# A minibinder against a Cenarchaeum nucleotidyltransferase domain

The target is a nucleotidyltransferase domain-containing protein from an unclassified Cenarchaeum. The site centres on one of its helices and the loop that follows, with a nearby strand and other loops at the edge.

Target sequence: MSVMCDTPDRLDIIKPDLDKIVTKIVDNHDPIRIILFGSYARGTTGKHSDIDLLVVMDSGKKEGAGARIINTLAFVSDIPQDVVVTTPDDIERIGDDTGYVIYYALKDGIMLYER

Starting binder, 94 residues: QRRRARREGSREAEFEYIREVAREEYPDDPELLALVDRIIDEGDPRAKRALRIIFRNAVRYGEMEIFEEFLRRYFENPDELEEIFYSLTERLLQ

Helices 3 and 5 of the binder face the target's I70, N71, A74 and F75, while its N-terminal region reaches toward the target's H48, D50 and D82. Every structure here is computed, so all that is said about binding is prediction rather than measurement. Each mutant is made from, and compared with, the best design so far.

## Helix 5

F85->L, in the binder's helix 5, gives a poorer predicted binder. The phenylalanine spans the target's N71, A74 and F75, whereas leucine misses A74. The binder shifts and trades several contacts elsewhere, suggesting that the broad ring helps seat it.

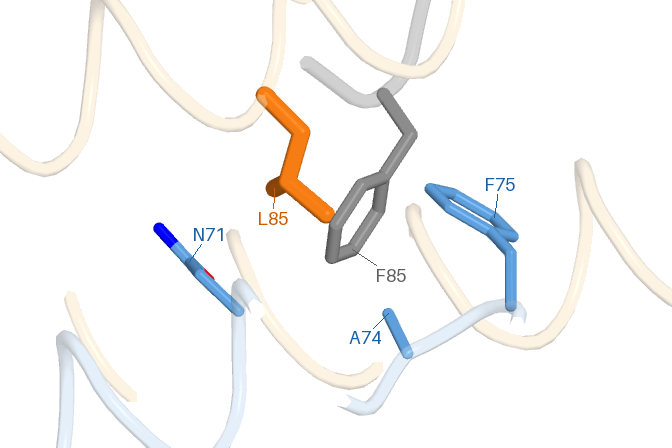
F85->L beside target N71, A74 and F75, with the old side chain gray, the new one orange and the target's residues blue. In every panel, a dashed line is a polar contact in that particular model; the discussion ignores those that don't recur across predictions.

With L81->Y, predicted affinity is far lower. Leucine lies against the target's F75, and with tyrosine the binder has no reliable placement. The larger, hydroxyl-bearing ring may not fit there.

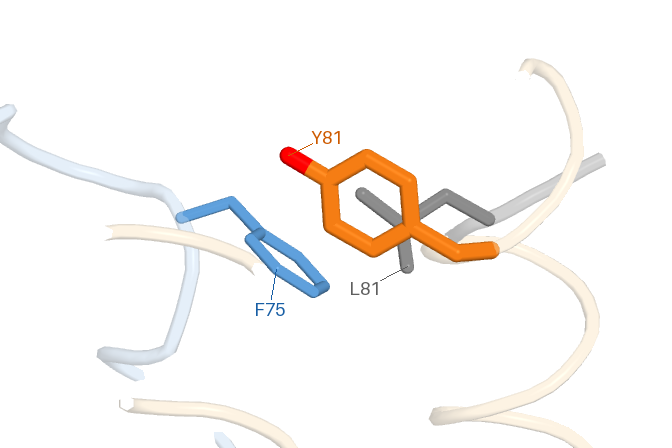
L81->Y and target F75.

The Y86->E mutant is predicted to bind worse. Tyrosine also rests against the target's F75, and glutamate leaves the binding mode uncertain. A carboxylate is probably a poor substitute for a ring beside this hydrophobic residue.

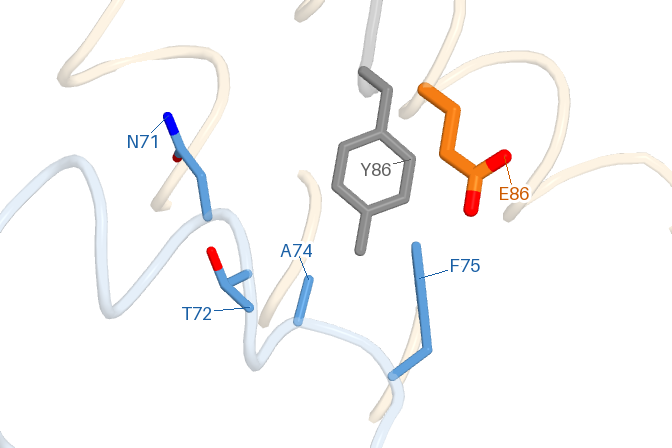
Y86->E with target N71, T72, A74 and F75.

T89->L, a turn further along, makes a much poorer predicted binder. Threonine meets the target's N71, but the mutant finds no convincing pose. Leucine is bulkier and cannot hydrogen-bond to that amide, and either could matter.

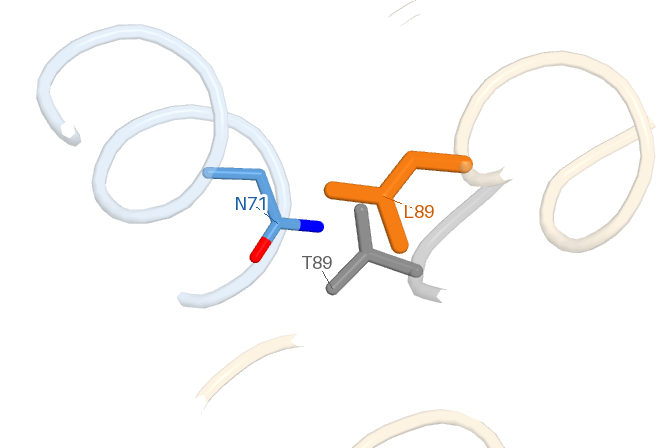
T89->L next to target N71.

For E82->L, predicted affinity is again far lower. The glutamate contacts the target's F75, which might seem to invite leucine, yet the complex becomes ill-defined. This position may need a long side chain with a polar tip.

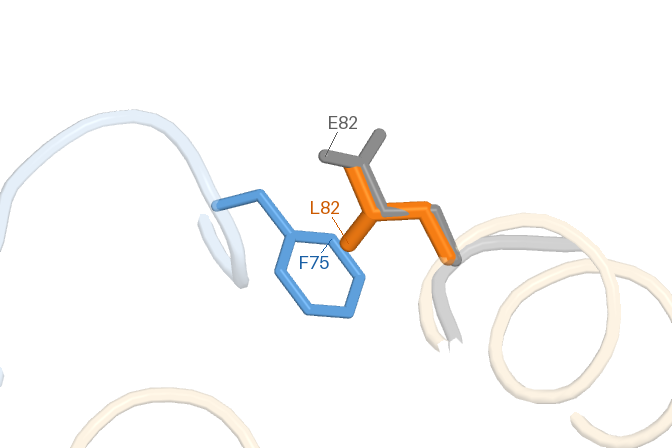
E82->L near target F75, with the mutant laid onto the earlier design's pose.

## The N-terminal loop and the central helices

E8->F, in the binder's N-terminal loop, leaves predicted affinity about the same. Neither side chain keeps hold of the target. The salt bridge from binder R6 to target D82 disappears at no evident cost, and the mutation is not kept.

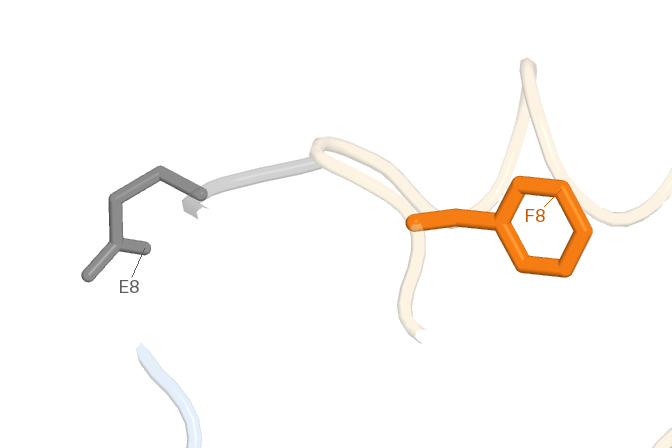
E8->F, with the old binder laid onto the new pose and no target residue close enough to draw.

N57->I, in helix 3, is predicted to bind better and is carried forward. Asparagine hydrogen-bonds to the target's N71, while isoleucine only grazes N71 and A67. However, binder Y86 and L93 now lean on N71, and T89 hydrogen-bonds to it, though the R6 salt bridge is lost. The gain may come from letting helix 5 engage N71 more fully.

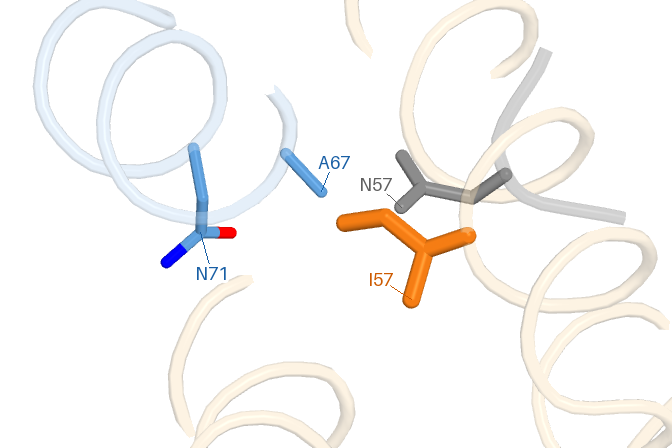
N57->I with target A67 and N71.

E82->R, back in helix 5, makes no real difference to predicted affinity and is set aside. Arginine keeps the contact with the target's F75, although binder A50 loses its own. Since either charge serves where leucine does not, length and polarity seem more important than sign.

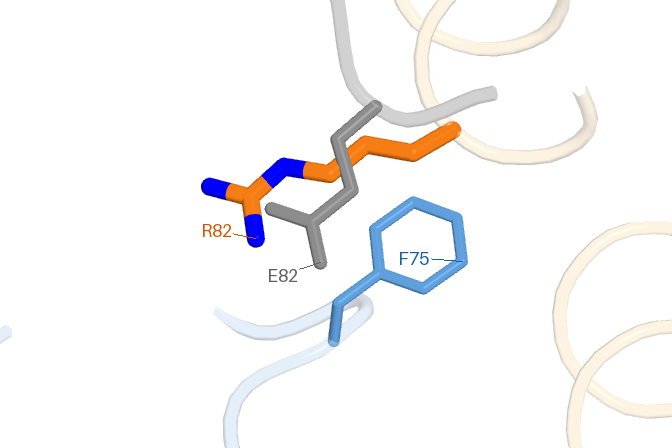
E82->R beside target F75.

The R3->F mutant is predicted to bind about as well as the best design so far, which stays unchanged. By now this loop arginine has no persistent target contact, and phenylalanine finds none either.

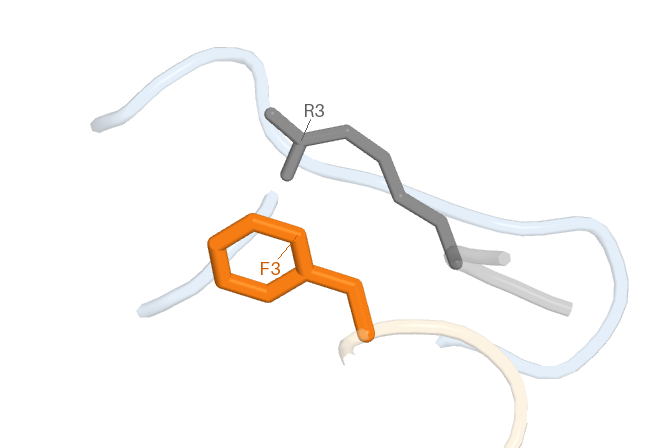
R3->F, with the old binder laid onto the new pose and no target residue within drawing range.

Next door, R4->S also leaves predicted affinity level and is not retained. Neither residue engages the target consistently. The binder shifts, restoring its R6 salt bridge to target D82 and bringing its E8 against target H48, but these peripheral contacts appear to add little.

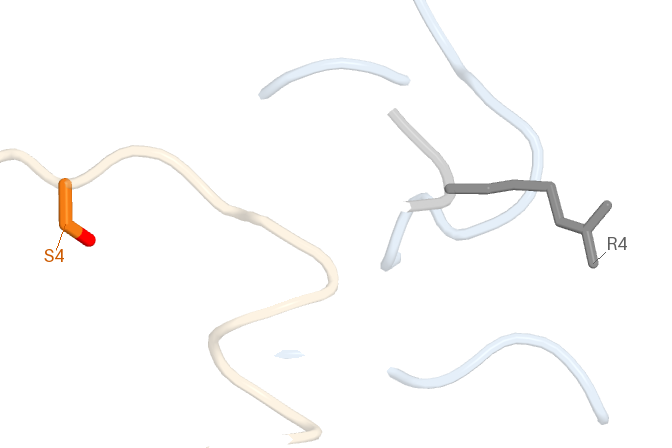
R4->S, with the old binder laid onto the new pose and no target residue near enough to show.

L81->P, in helix 5, is predicted to bind far worse. Leucine's contact with the target's F75 gives way to an unresolved pose. Proline may disturb the helix, but the similar result with tyrosine suggests that leucine's particular fit matters too.

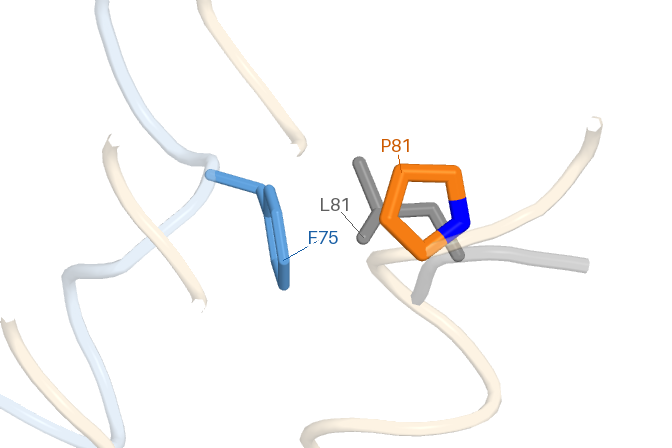
L81->P and target F75, with the mutant laid onto the earlier design's pose.

Predicted affinity is much lower with Y61->L, in helix 3. Tyrosine merely brushes the target's G64 and A67, and leucine makes no lasting contact. So small a loss does not explain the size of the drop.

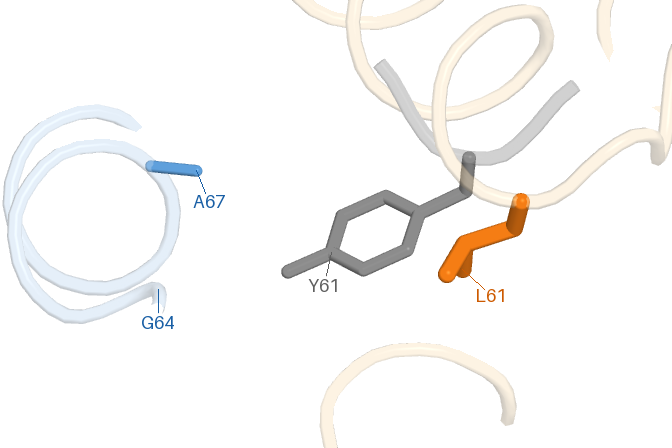
Y61->L with target G64 and A67.

Y86->F, in helix 5, yields a better predicted binder and joins N57->I in the best design so far. Tyrosine at this stage hydrogen-bonds to the backbone of target N71 and lies against N71 and F75. Phenylalanine gives up the bond but keeps the packing. Taken with the glutamate mutant, this suggests that the ring is what counts, and that the hydroxyl may not repay the cost of shedding water.

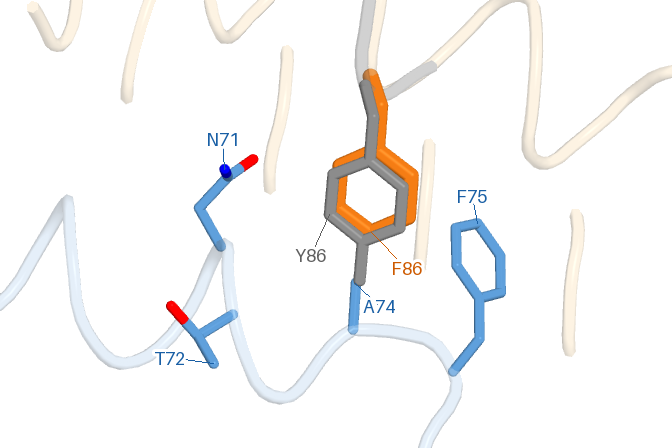
Y86->F among target N71, T72, A74 and F75.

## The first half of helix 3

With R49->M, predicted affinity is essentially unchanged, so arginine stays. Its hydrogen bonds to the backbone of target A74 and S77 are replaced by methionine's contact with F75. Binder R52 gains a salt bridge to target D50, while binder I57 leaves target N71. Either the changes offset each other or the original bonds are worth little.

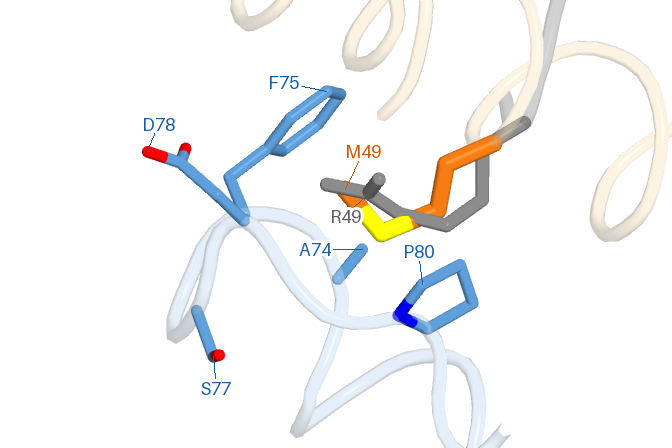
R49->M with target A74, F75, S77, D78 and P80.

I53->L is a poorer predicted binder. Isoleucine covers the target's I70 and A74, but leucine reaches only A74. The two are the same size, so the position of the branch probably decides the fit to this hydrophobic patch.

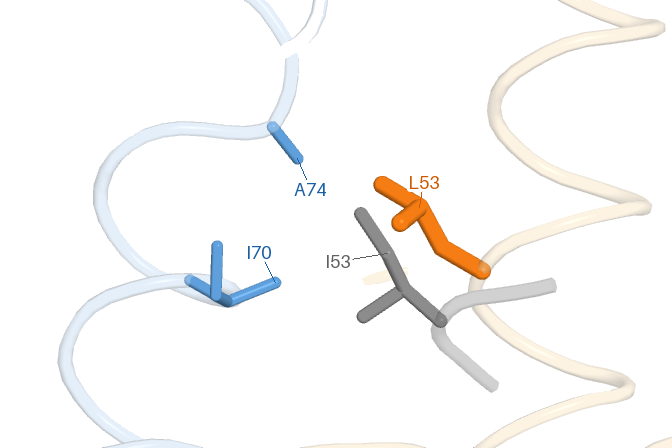
I53->L against target I70 and A74.

The R49->N mutant has higher predicted affinity and becomes the best design so far. Asparagine forgoes arginine's backbone hydrogen bonds and only skims the target's A74 and P80. The binder shifts, and its R52 now hydrogen-bonds to the backbone of target Q81. A short side chain may allow a seating that the longer arginine and methionine do not.

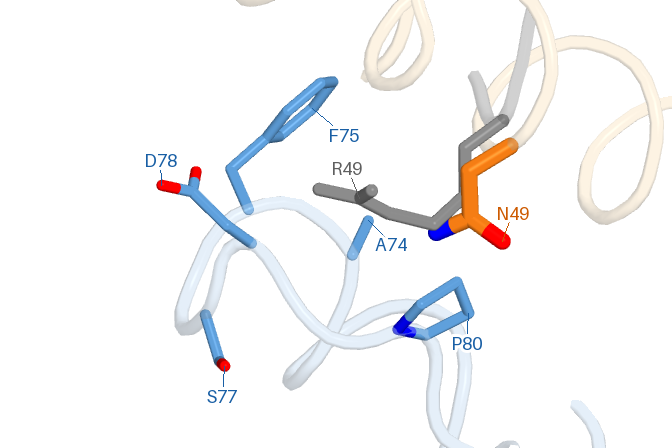
R49->N with target A74, F75, S77, D78 and P80.

R52->Q is predicted to bind worse. The shorter, neutral glutamine loses the bond to the target's Q81 backbone and holds nothing in its place. Binder R11 also loses its hydrogen bond to the backbone of target H48. Arginine's reach, and perhaps its charge near target D50 and D82, seems to steady this edge.

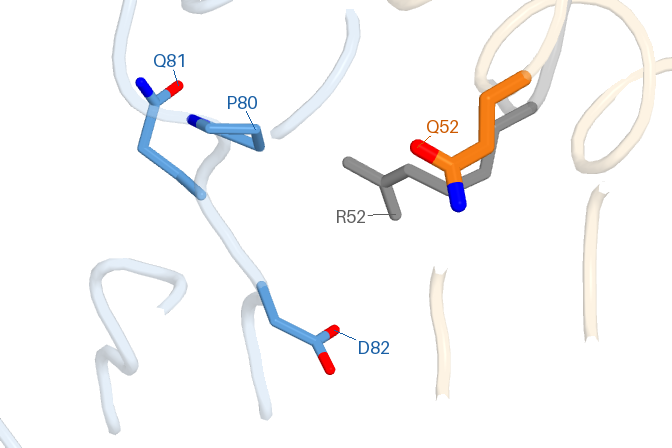
R52->Q near target P80, Q81 and D82.

## The C-terminal loop

L93->P, just beyond helix 5, lowers predicted affinity sharply. Leucine lies across the target's A67, R68 and N71, and proline holds none of them. The binder moves, parting its R52 from target Q81 and its I57 from target N71. The leucine probably anchors this end of the interface, though proline's backbone constraint may also contribute.

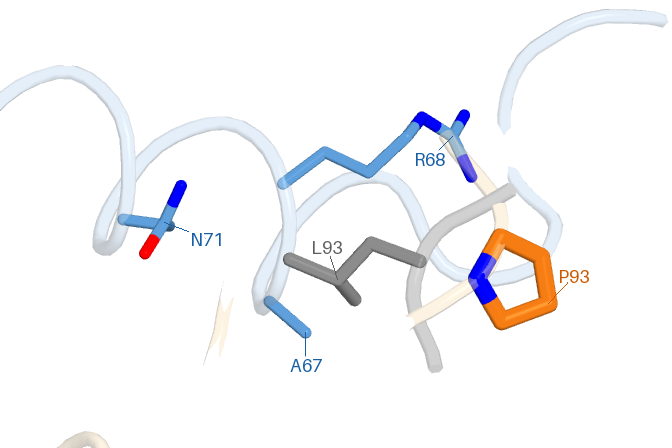
L93->P with target A67, R68 and N71.

## What the target wants

The best design overall carries R49->N, N57->I and Y86->F. It is a far better predicted binder than the start, and its interface is modelled with confidence.

Final sequence: QRRRARREGSREAEFEYIREVAREEYPDDPELLALVDRIIDEGDPRAKNALRIIFRIAVRYGEMEIFEEFLRRYFENPDELEEIFFSLTERLLQ

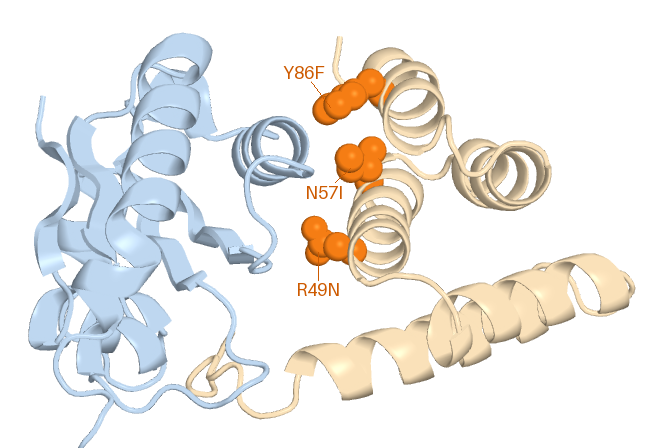
The final complex, with the target pale blue, the binder pale orange and the side chains that differ from the start as orange spheres.

The predictions favor a closely fitted, mostly hydrophobic face over the target's I70, N71, A74 and F75. On the binder, that means leucine at 81, phenylalanine at 85 and 86, and a long polar side chain of either charge at 82, all around target F75. Isoleucine suits position 53, over target I70 and A74. Target N71 is best served by isoleucine at 57, a hydrogen-bonding threonine at 89 and leucine at 93.

At the edge, they favor a short asparagine at binder position 49, arginine at 52 to reach the target's Q81 backbone, and tyrosine at 61, for reasons the contacts leave unclear. Binder R11, R56 and R60 form modelled salt bridges with target D50, D82 and E63, respectively, but their worth is untested. Binder positions 3, 4 and 8 tolerate the changes tried.

The predictions argue against proline at 81 or 93, tyrosine at 81, glutamate at 86, glutamine at 52, and leucine at 53, 61, 82, 85 or 89. At this site, the shape of a side chain appears to matter more than simply adding hydrophobicity or keeping every hydrogen bond.